Designing a minibinder against cofilin

Target, cofilin: MATSGVKVHQNCIDAFLELKLGKTHKYIIYKVSDDLKSIEVVKQSNDADYDNFLKELPEDDCRWAVYDFAYKTADGGDRNKIVFYSWAPDNAKVKAKMLYSSSKEGLRKVLNGLAVEVQGTDLDEVAHETVLEKIRR

Starting binder: DLYREFERAIREAARRSPRAFFEVFFEGDEELERRARRDDEGRREFRRFEREAERQFKLYFRQ

Predicted structure:
Amino acid sequence: MATSGVKVHQNCIDAFLELKLGKTHKYIIYKVSDDLKSIEVVKQSNDADYDNFLKELPEDDCRWAVYDFAYKTADGGDRNKIVFYSWAPDNAKVKAKMLYSSSKEGLRKVLNGLAVEVQGTDLDEVAHETVLEKIRR
Amino acid sequence: DLYREFERAIREAARRSPRAFFEVFFEGDEELERRARRDDEGRREFRRFEREAERQFKLYFRQ
Repeated sequence: MATSGVKVHQNCIDAFLELKLGKTHKYIIYKVSDDLKSIEVVKQSNDADYDNFLKELPEDDCRWAVYDFAYKTADGGDRNKIVFYSWAPDNAKVKAKMLYSSSKEGLRKVLNGLAVEVQGTDLDEVAHETVLEKIRR
Repeated sequence: DLYREFERAIREAARRSPRAFFEVFFEGDEELERRARRDDEGRREFRRFEREAERQFKLYFRQ
């Protein structure tokens, strides 16, 4: 149970395991349910176009997400890392920002194998190049 | 006085639990935002309620 008192719906864990095992999805979008009782999956997608993932992040509301981020190492090898996103844009309502910030650790602790966490208030902070720089460190 | 009712309610809810706090916050925010669209007094009350909610959150739940 998160600090806010919201619970993590089982579909969050199930979708994440499907993504983590490299099977069917490239990214997952999470939100708090409308009744404020649980964190739930909004969308799962196998679309590998990062710009389409960014389009899922609303300008006026909060989300969390995971993305199976593909990149090349310096020697040309292919690697993947699972990136966790905390999306809290400036135009989100205060109540949402407070709810999501106090719910984040509840979600994070059931998602094992996250390589990097990225906080985003605008699209520049979650842009492909920005995230790539963090995961290559 | 609707503002004072929600102010009292959110203070009590914050002492009970985080779930109670957010339930009152979301309900009060919705009702007072509706009044805020009508006149300047409603807008001042809405902003005052949100500041109080923030204060209660920091007091009991720390970010």

All structures and outcomes here are computed predictions, and none has been measured by experiment.

1. With the starting binder as the template, the first candidate changes Phe26 to Leu, Ala53 to Leu and Phe57 to Ile. Phe26 rests against target Leu36, Lys95 and Leu99, Ala53 grazes target Met98, and Phe57 covers target Met98 and Ser102. The predicted call is sharply reduced binding. No reliable bound arrangement emerges. Losing two aromatic rings probably leaves too little nonpolar contact, though crowding by Leu53 could contribute.

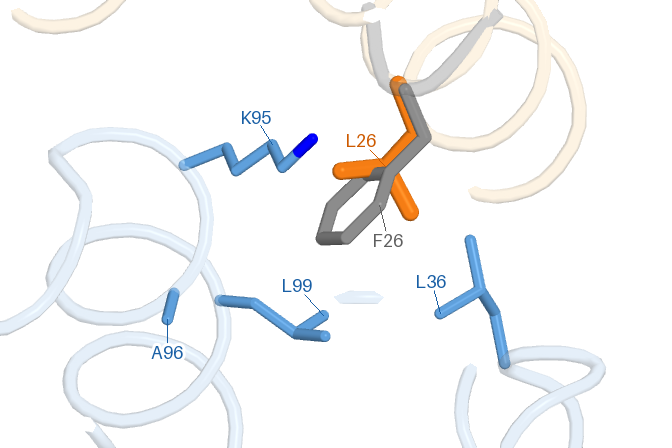
Phe26 to Leu overlaid near target Leu36, Lys95 and Leu99, with the old side chain gray, the new one orange and target residues blue. The close-ups each come from a single predicted structure, whose polar contacts are dashed; the discussion ignores those that don't recur across predictions.

2. Next come Arg19 to Leu, Phe22 to Leu and Phe25 to Tyr, all in binder helix 2. Arg19 touches target Lys37, Phe22 meets target Ser4, Met98 and Leu99, and Phe25 lies against target Lys95 and Met98. If tested, this candidate should come out far behind the template. Its placement is uncertain, but leucine may underfill the space at 22, and tyrosine may bury an unpaired hydroxyl.

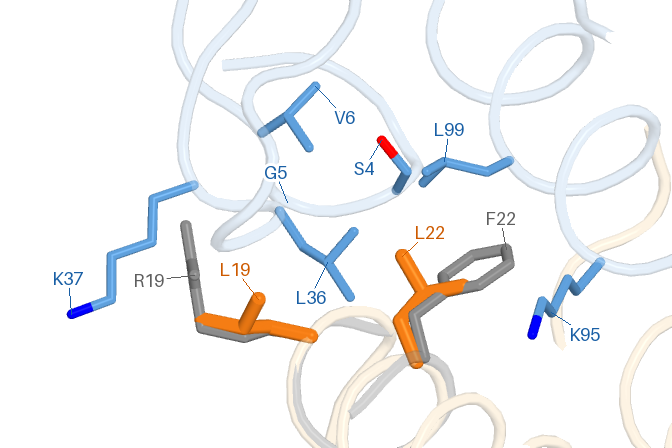
Phe22 to Leu and Arg19 to Leu, overlaid near target Ser4, Lys37 and Leu99.

3. This candidate pairs Glu33 to Arg with Gln63 to Ala. Glu33, in helix 2, forms a salt bridge with target Lys93, while the terminal Gln63 has no lasting partner. The pair is predicted to be very unfavorable for binding, and the binder finds no convincing seat. Placing a positive charge beside a lysine is the likelier cause, although neither edit is tried alone.

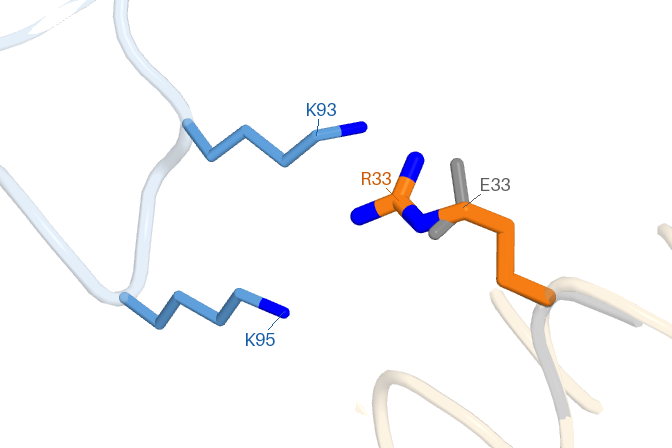
Glu33 to Arg, overlaid beside target Lys93 and Lys95.

4. Arg19 to Trp and Glu33 to Asp alter the residues that meet target Lys37 and Lys93, respectively. The prediction is much weaker binding, with no dependable complex to inspect. Aspartate keeps the charge but is one carbon shorter, so it may miss the salt bridge. The bulky tryptophan could just as well be responsible.

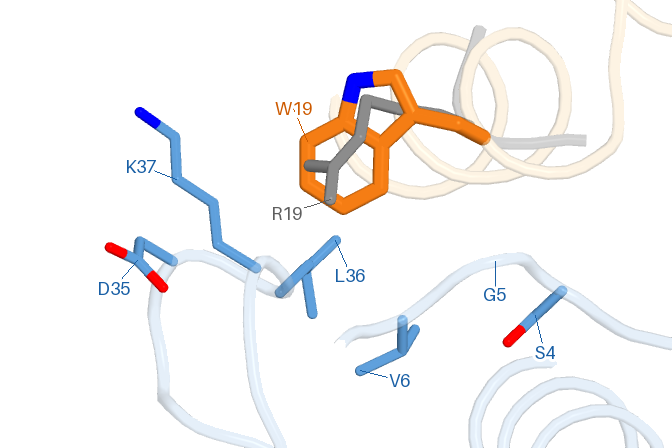
Arg19 to Trp near target Ser4, Asp35, Leu36 and Lys37.

5. Glu7 to Leu sits in helix 1 and Arg62 to Pro in the binder's tail. Neither original residue keeps in contact with cofilin. This candidate is expected to come out ahead of the template. The new residues also stay off the target, so contacts don't explain the gain. Both edits carry forward into the new template.

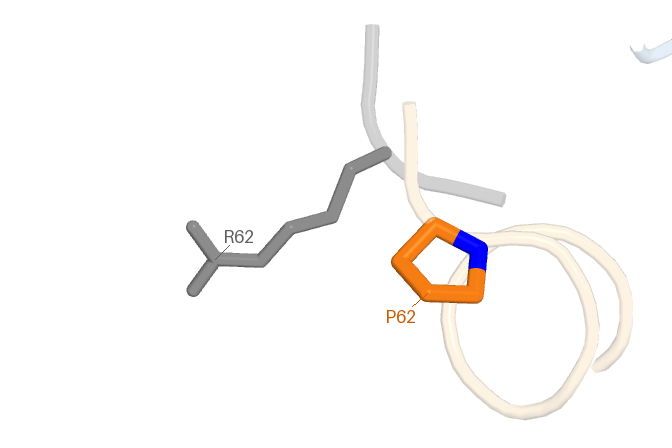
Arg62 to Pro, with no target residue near enough to show.

6. The edits here are Pro18 to Glu, Leu32 to Phe and Lys58 to Arg. Pro18, early in helix 2, leans on target Ser4, and the other two have no regular target partner. The set is computed to be unfavorable for binding. Glu18 hydrogen bonds to target Thr3 and Ser102, and the binder shifts, bringing Phe22 onto target Ser102. However, binder Asp29 loses its packing against target Lys95, and Glu33 its salt bridge to target Lys93. Those losses may outweigh the new bonds.

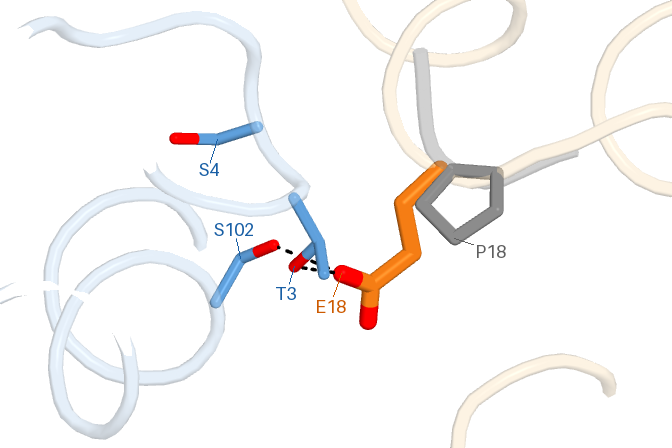
Pro18 to Glu near target Thr3, Ser4 and Ser102, with the old binder superimposed.

7. Now take Pro18 to Arg with Glu54 to Leu. In the template, Pro18 touches target Ser4, and Glu54, in helix 3, touches target Met98. The predicted call is enhanced binding. Arg18 hydrogen bonds to the backbone of target Ser101, and Leu54 sits against target Met98, plausibly a better match for that greasy side chain than a carboxylate. The binder also moves: Phe22 trades target Ser4 and Leu99 for Ser101 and Ser102, and Phe26 trades target Leu36 for Met98. Either edit could drive the gain, and both join the template.

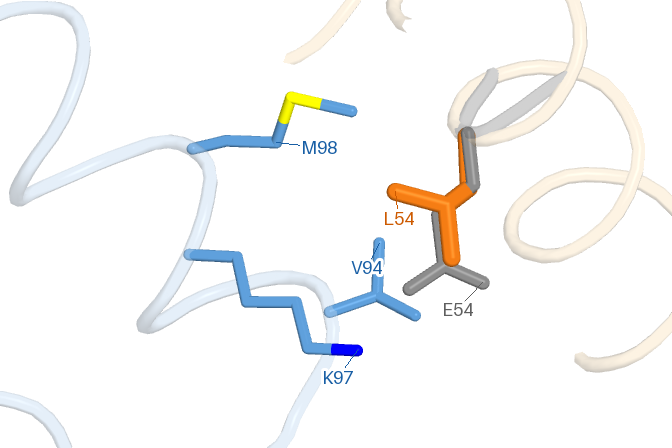
Glu54 to Leu near target Val94, Lys97 and Met98, with the old binder superimposed.

8. Asp29 to Glu lengthens a helix 2 residue that just brushes target Lys95, and Phe57 to Tyr adds a hydroxyl to a helix 3 ring lying on target Met98 and Ser101. In a test, this pair should fall well behind the template. The model cannot place it reliably. Tyrosine may be too long for the site, but its effect can't be separated from the glutamate's.

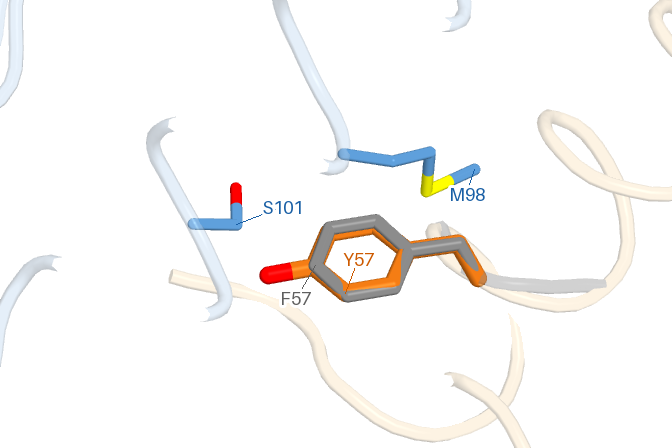
Phe57 to Tyr, overlaid beside target Met98 and Ser101.

9. This candidate combines Phe22 to His, Glu23 to Arg and Asp40 to Pro. Only Phe22 steadily engages the target, at Met98, Ser101 and Ser102. The combination is modelled as strongly unfavorable for binding, and no clear docking results. A smaller, more polar ring probably packs less well here, and proline might also disturb helix 3.

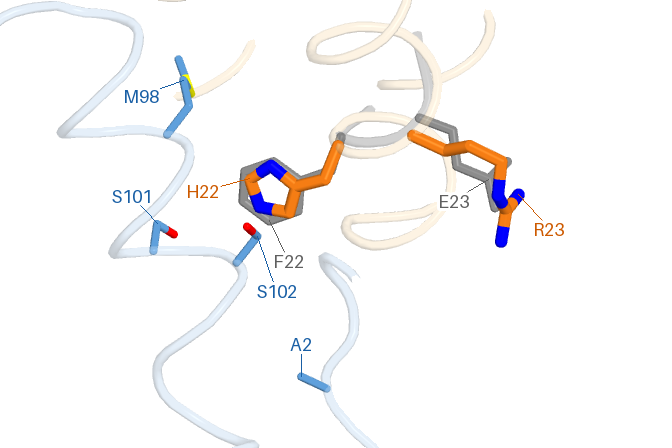
Phe22 to His and Glu23 to Arg near target Ala2, Met98, Ser101 and Ser102.

10. Phe22 to Asn replaces the same ring over target Met98, Ser101 and Ser102, alongside Glu33 to Arg at a position that now only skims target Lys95. The forecast is a large drop in binding. The bound geometry is unresolved, but a small amide is unlikely to replace a phenyl ring's packing, and arginine may be repelled by the target's nearby lysines.

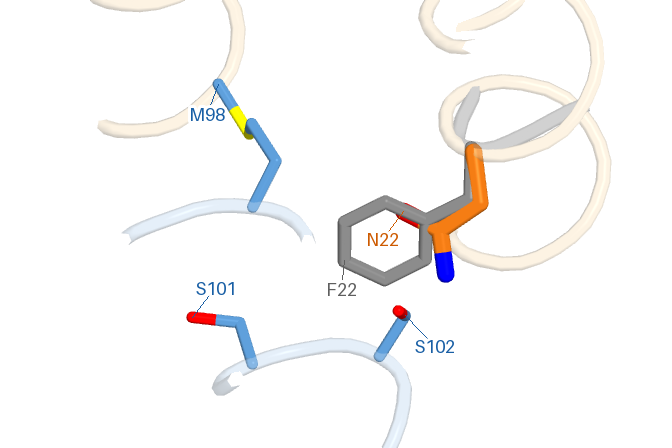
Phe22 to Asn, overlaid beside target Met98, Ser101 and Ser102.

11. Next are Arg18 to Glu, Ala53 to Ile and Leu54 to Met. Arg18 bonds to the backbone of target Ser101, while Ala53 grazes target Met98 and Leu54 presses against it. This candidate is expected to trail the template by a wide margin, and it has no trustworthy placement. Glutamate cannot donate a hydrogen bond as arginine does, which may matter, and the helix 3 edits could spoil the fit around target Met98.

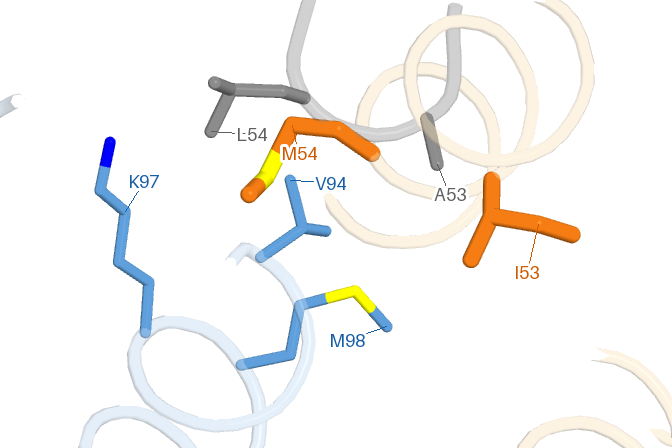
Leu54 to Met and Ala53 to Ile near target Val94, Lys97 and Met98.

12. Phe22 to Tyr, Glu23 to His and Asp29 to Gln all fall in helix 2. Phe22 covers target Met98, Ser101 and Ser102, Glu23 has no stable contact, and Asp29 lightly touches target Lys95. Together the edits are predicted to be highly unfavorable for binding, with no settled complex. If tyrosine is the cause, an aromatic ring alone is not enough at 22, perhaps because the hydroxyl has no room.

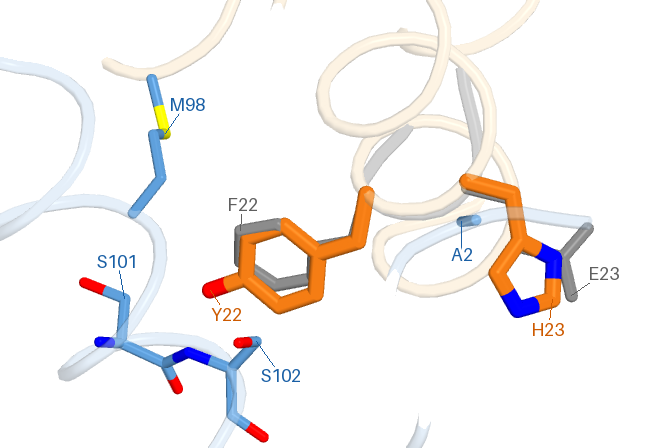
Phe22 to Tyr and Glu23 to His, overlaid near target Ala2, Met98, Ser101 and Ser102.

13. Phe22 to Leu and Phe25 to Asn replace rings on neighboring helical turns. Both touch target Met98, with Phe22 also reaching target Ser101 and Ser102, and Phe25 target Val94 and Lys95. The computed verdict is greatly reduced binding. New contacts can't be read with confidence, but the pair probably strips away much of the binder's hydrophobic face.

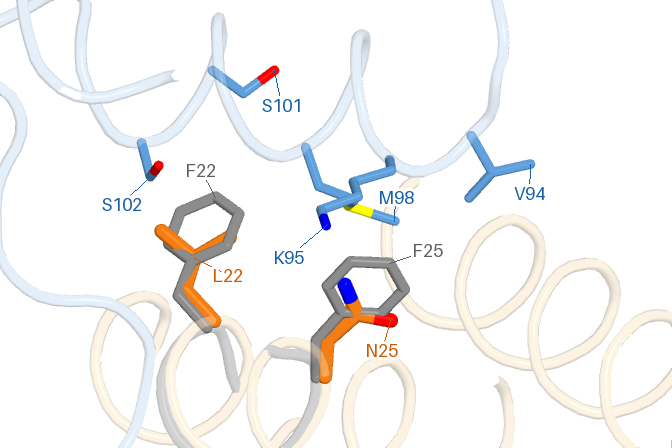
Phe22 to Leu and Phe25 to Asn, overlaid near target Val94, Lys95, Met98 and Ser102.

14. This candidate makes three edits: Asp29 to His, Glu41 to Arg and Phe57 to His. Asp29 only just reaches target Lys95, Glu41 in helix 3 has no steady partner, and Phe57 lies on target Met98 and Ser101. If tested, it should beat the template. His29 now packs against target Lys95. His57 keeps the contact with target Met98 and hydrogen bonds to target Ser101, which also gains a bond from binder Arg18. Histidine may suit 57 as a compact ring with a well-placed polar atom, which neither isoleucine nor tyrosine offers. No edit is isolated, and all three enter the template.

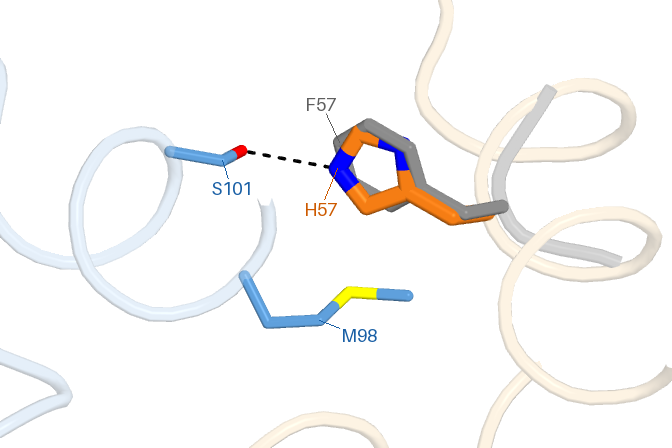
Phe57 to His beside target Met98 and Ser101.

15. Phe25 to Leu comes with Glu50 to Val. Phe25 spans target Val94, Lys95 and Met98, and Glu50, in helix 3, rests on target Val94. The pair is predicted to be very unfavorable for binding, and its position on cofilin is left in doubt. Both replacements are hydrophobic but shorter, which suggests that reach and shape matter here as well as greasiness.

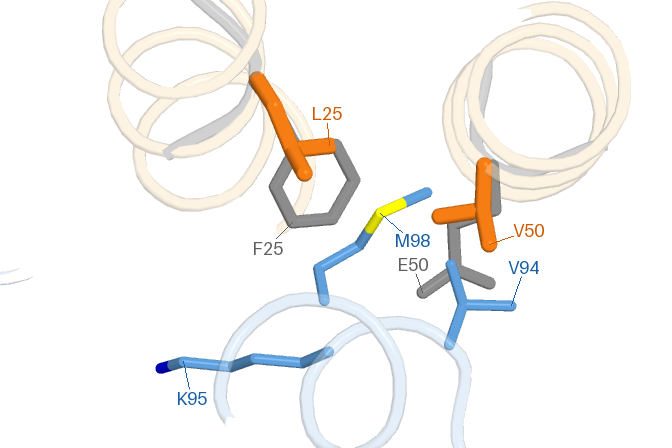
Phe25 to Leu and Glu50 to Val, overlaid near target Val94, Lys95 and Met98.

16. Glu5 to Met, in helix 1, and Gly28 to Ala, in helix 2, change residues with no persistent target contact. The predicted call is much weaker binding. Neither replacement engages cofilin either, so the contacts offer no explanation. An effect on how the binder's own helices pack is possible, but only a guess.

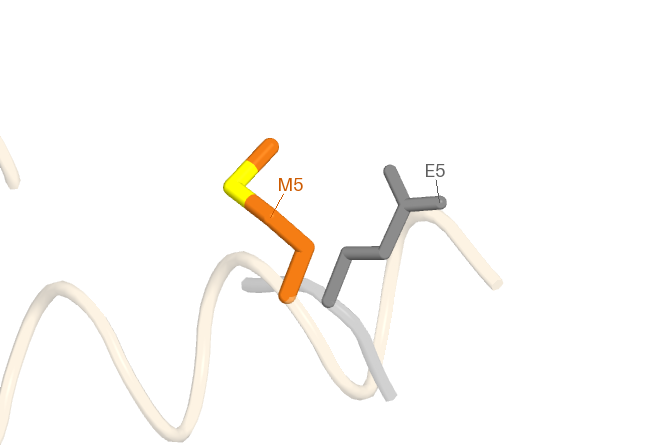
Glu5 to Met, with no target residue near enough to show.

The best design is candidate 14, predicted to bind far better than the start and modelled with a confident interface. It carries Glu7 to Leu, Pro18 to Arg, Asp29 to His, Glu41 to Arg, Glu54 to Leu, Phe57 to His and Arg62 to Pro.

Final binder: DLYREFLRAIREAARRSRRAFFEVFFEGHEELERRARRDDRGRREFRRFEREALRQHKLYFPQ

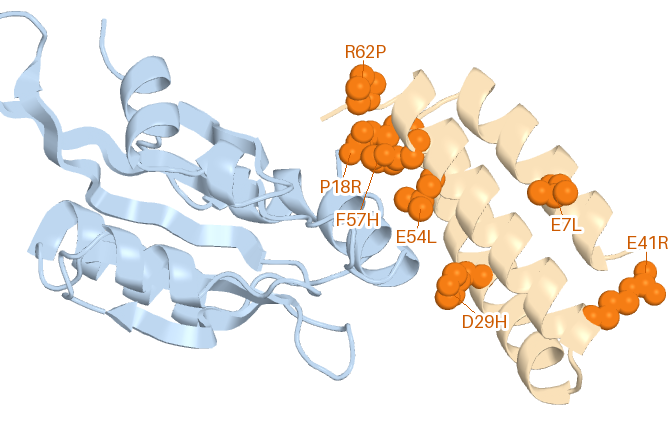
The final complex, with cofilin pale blue, the binder pale orange and side chains that differ from the start as orange spheres.

The predictions favor a hydrophobic face around cofilin's Met98, extending to its Val94, Lys95 and Leu99. Binder Phe21, Phe22, Phe25 and Phe26 supply it from helix 2, with nonpolar Leu54 and the His57 ring joining from helix 3. At the rim, they favor hydrogen bonding partners for target Ser101, here binder Arg18, His57 and Gln63, along with side chains that reach target Lys95 and Val94, here binder His29 and Glu50.

They argue most consistently against replacing binder Phe22 or Phe25, even with leucine or tyrosine. Other binder choices to be wary of are leucine at 26, glutamate at 18, larger residues at 53, isoleucine or tyrosine at 57, and arginine or aspartate at 33. Each came with other edits, so these warnings are inferences. Positions away from the interface also deserve care, since edits there move predicted binding in both directions.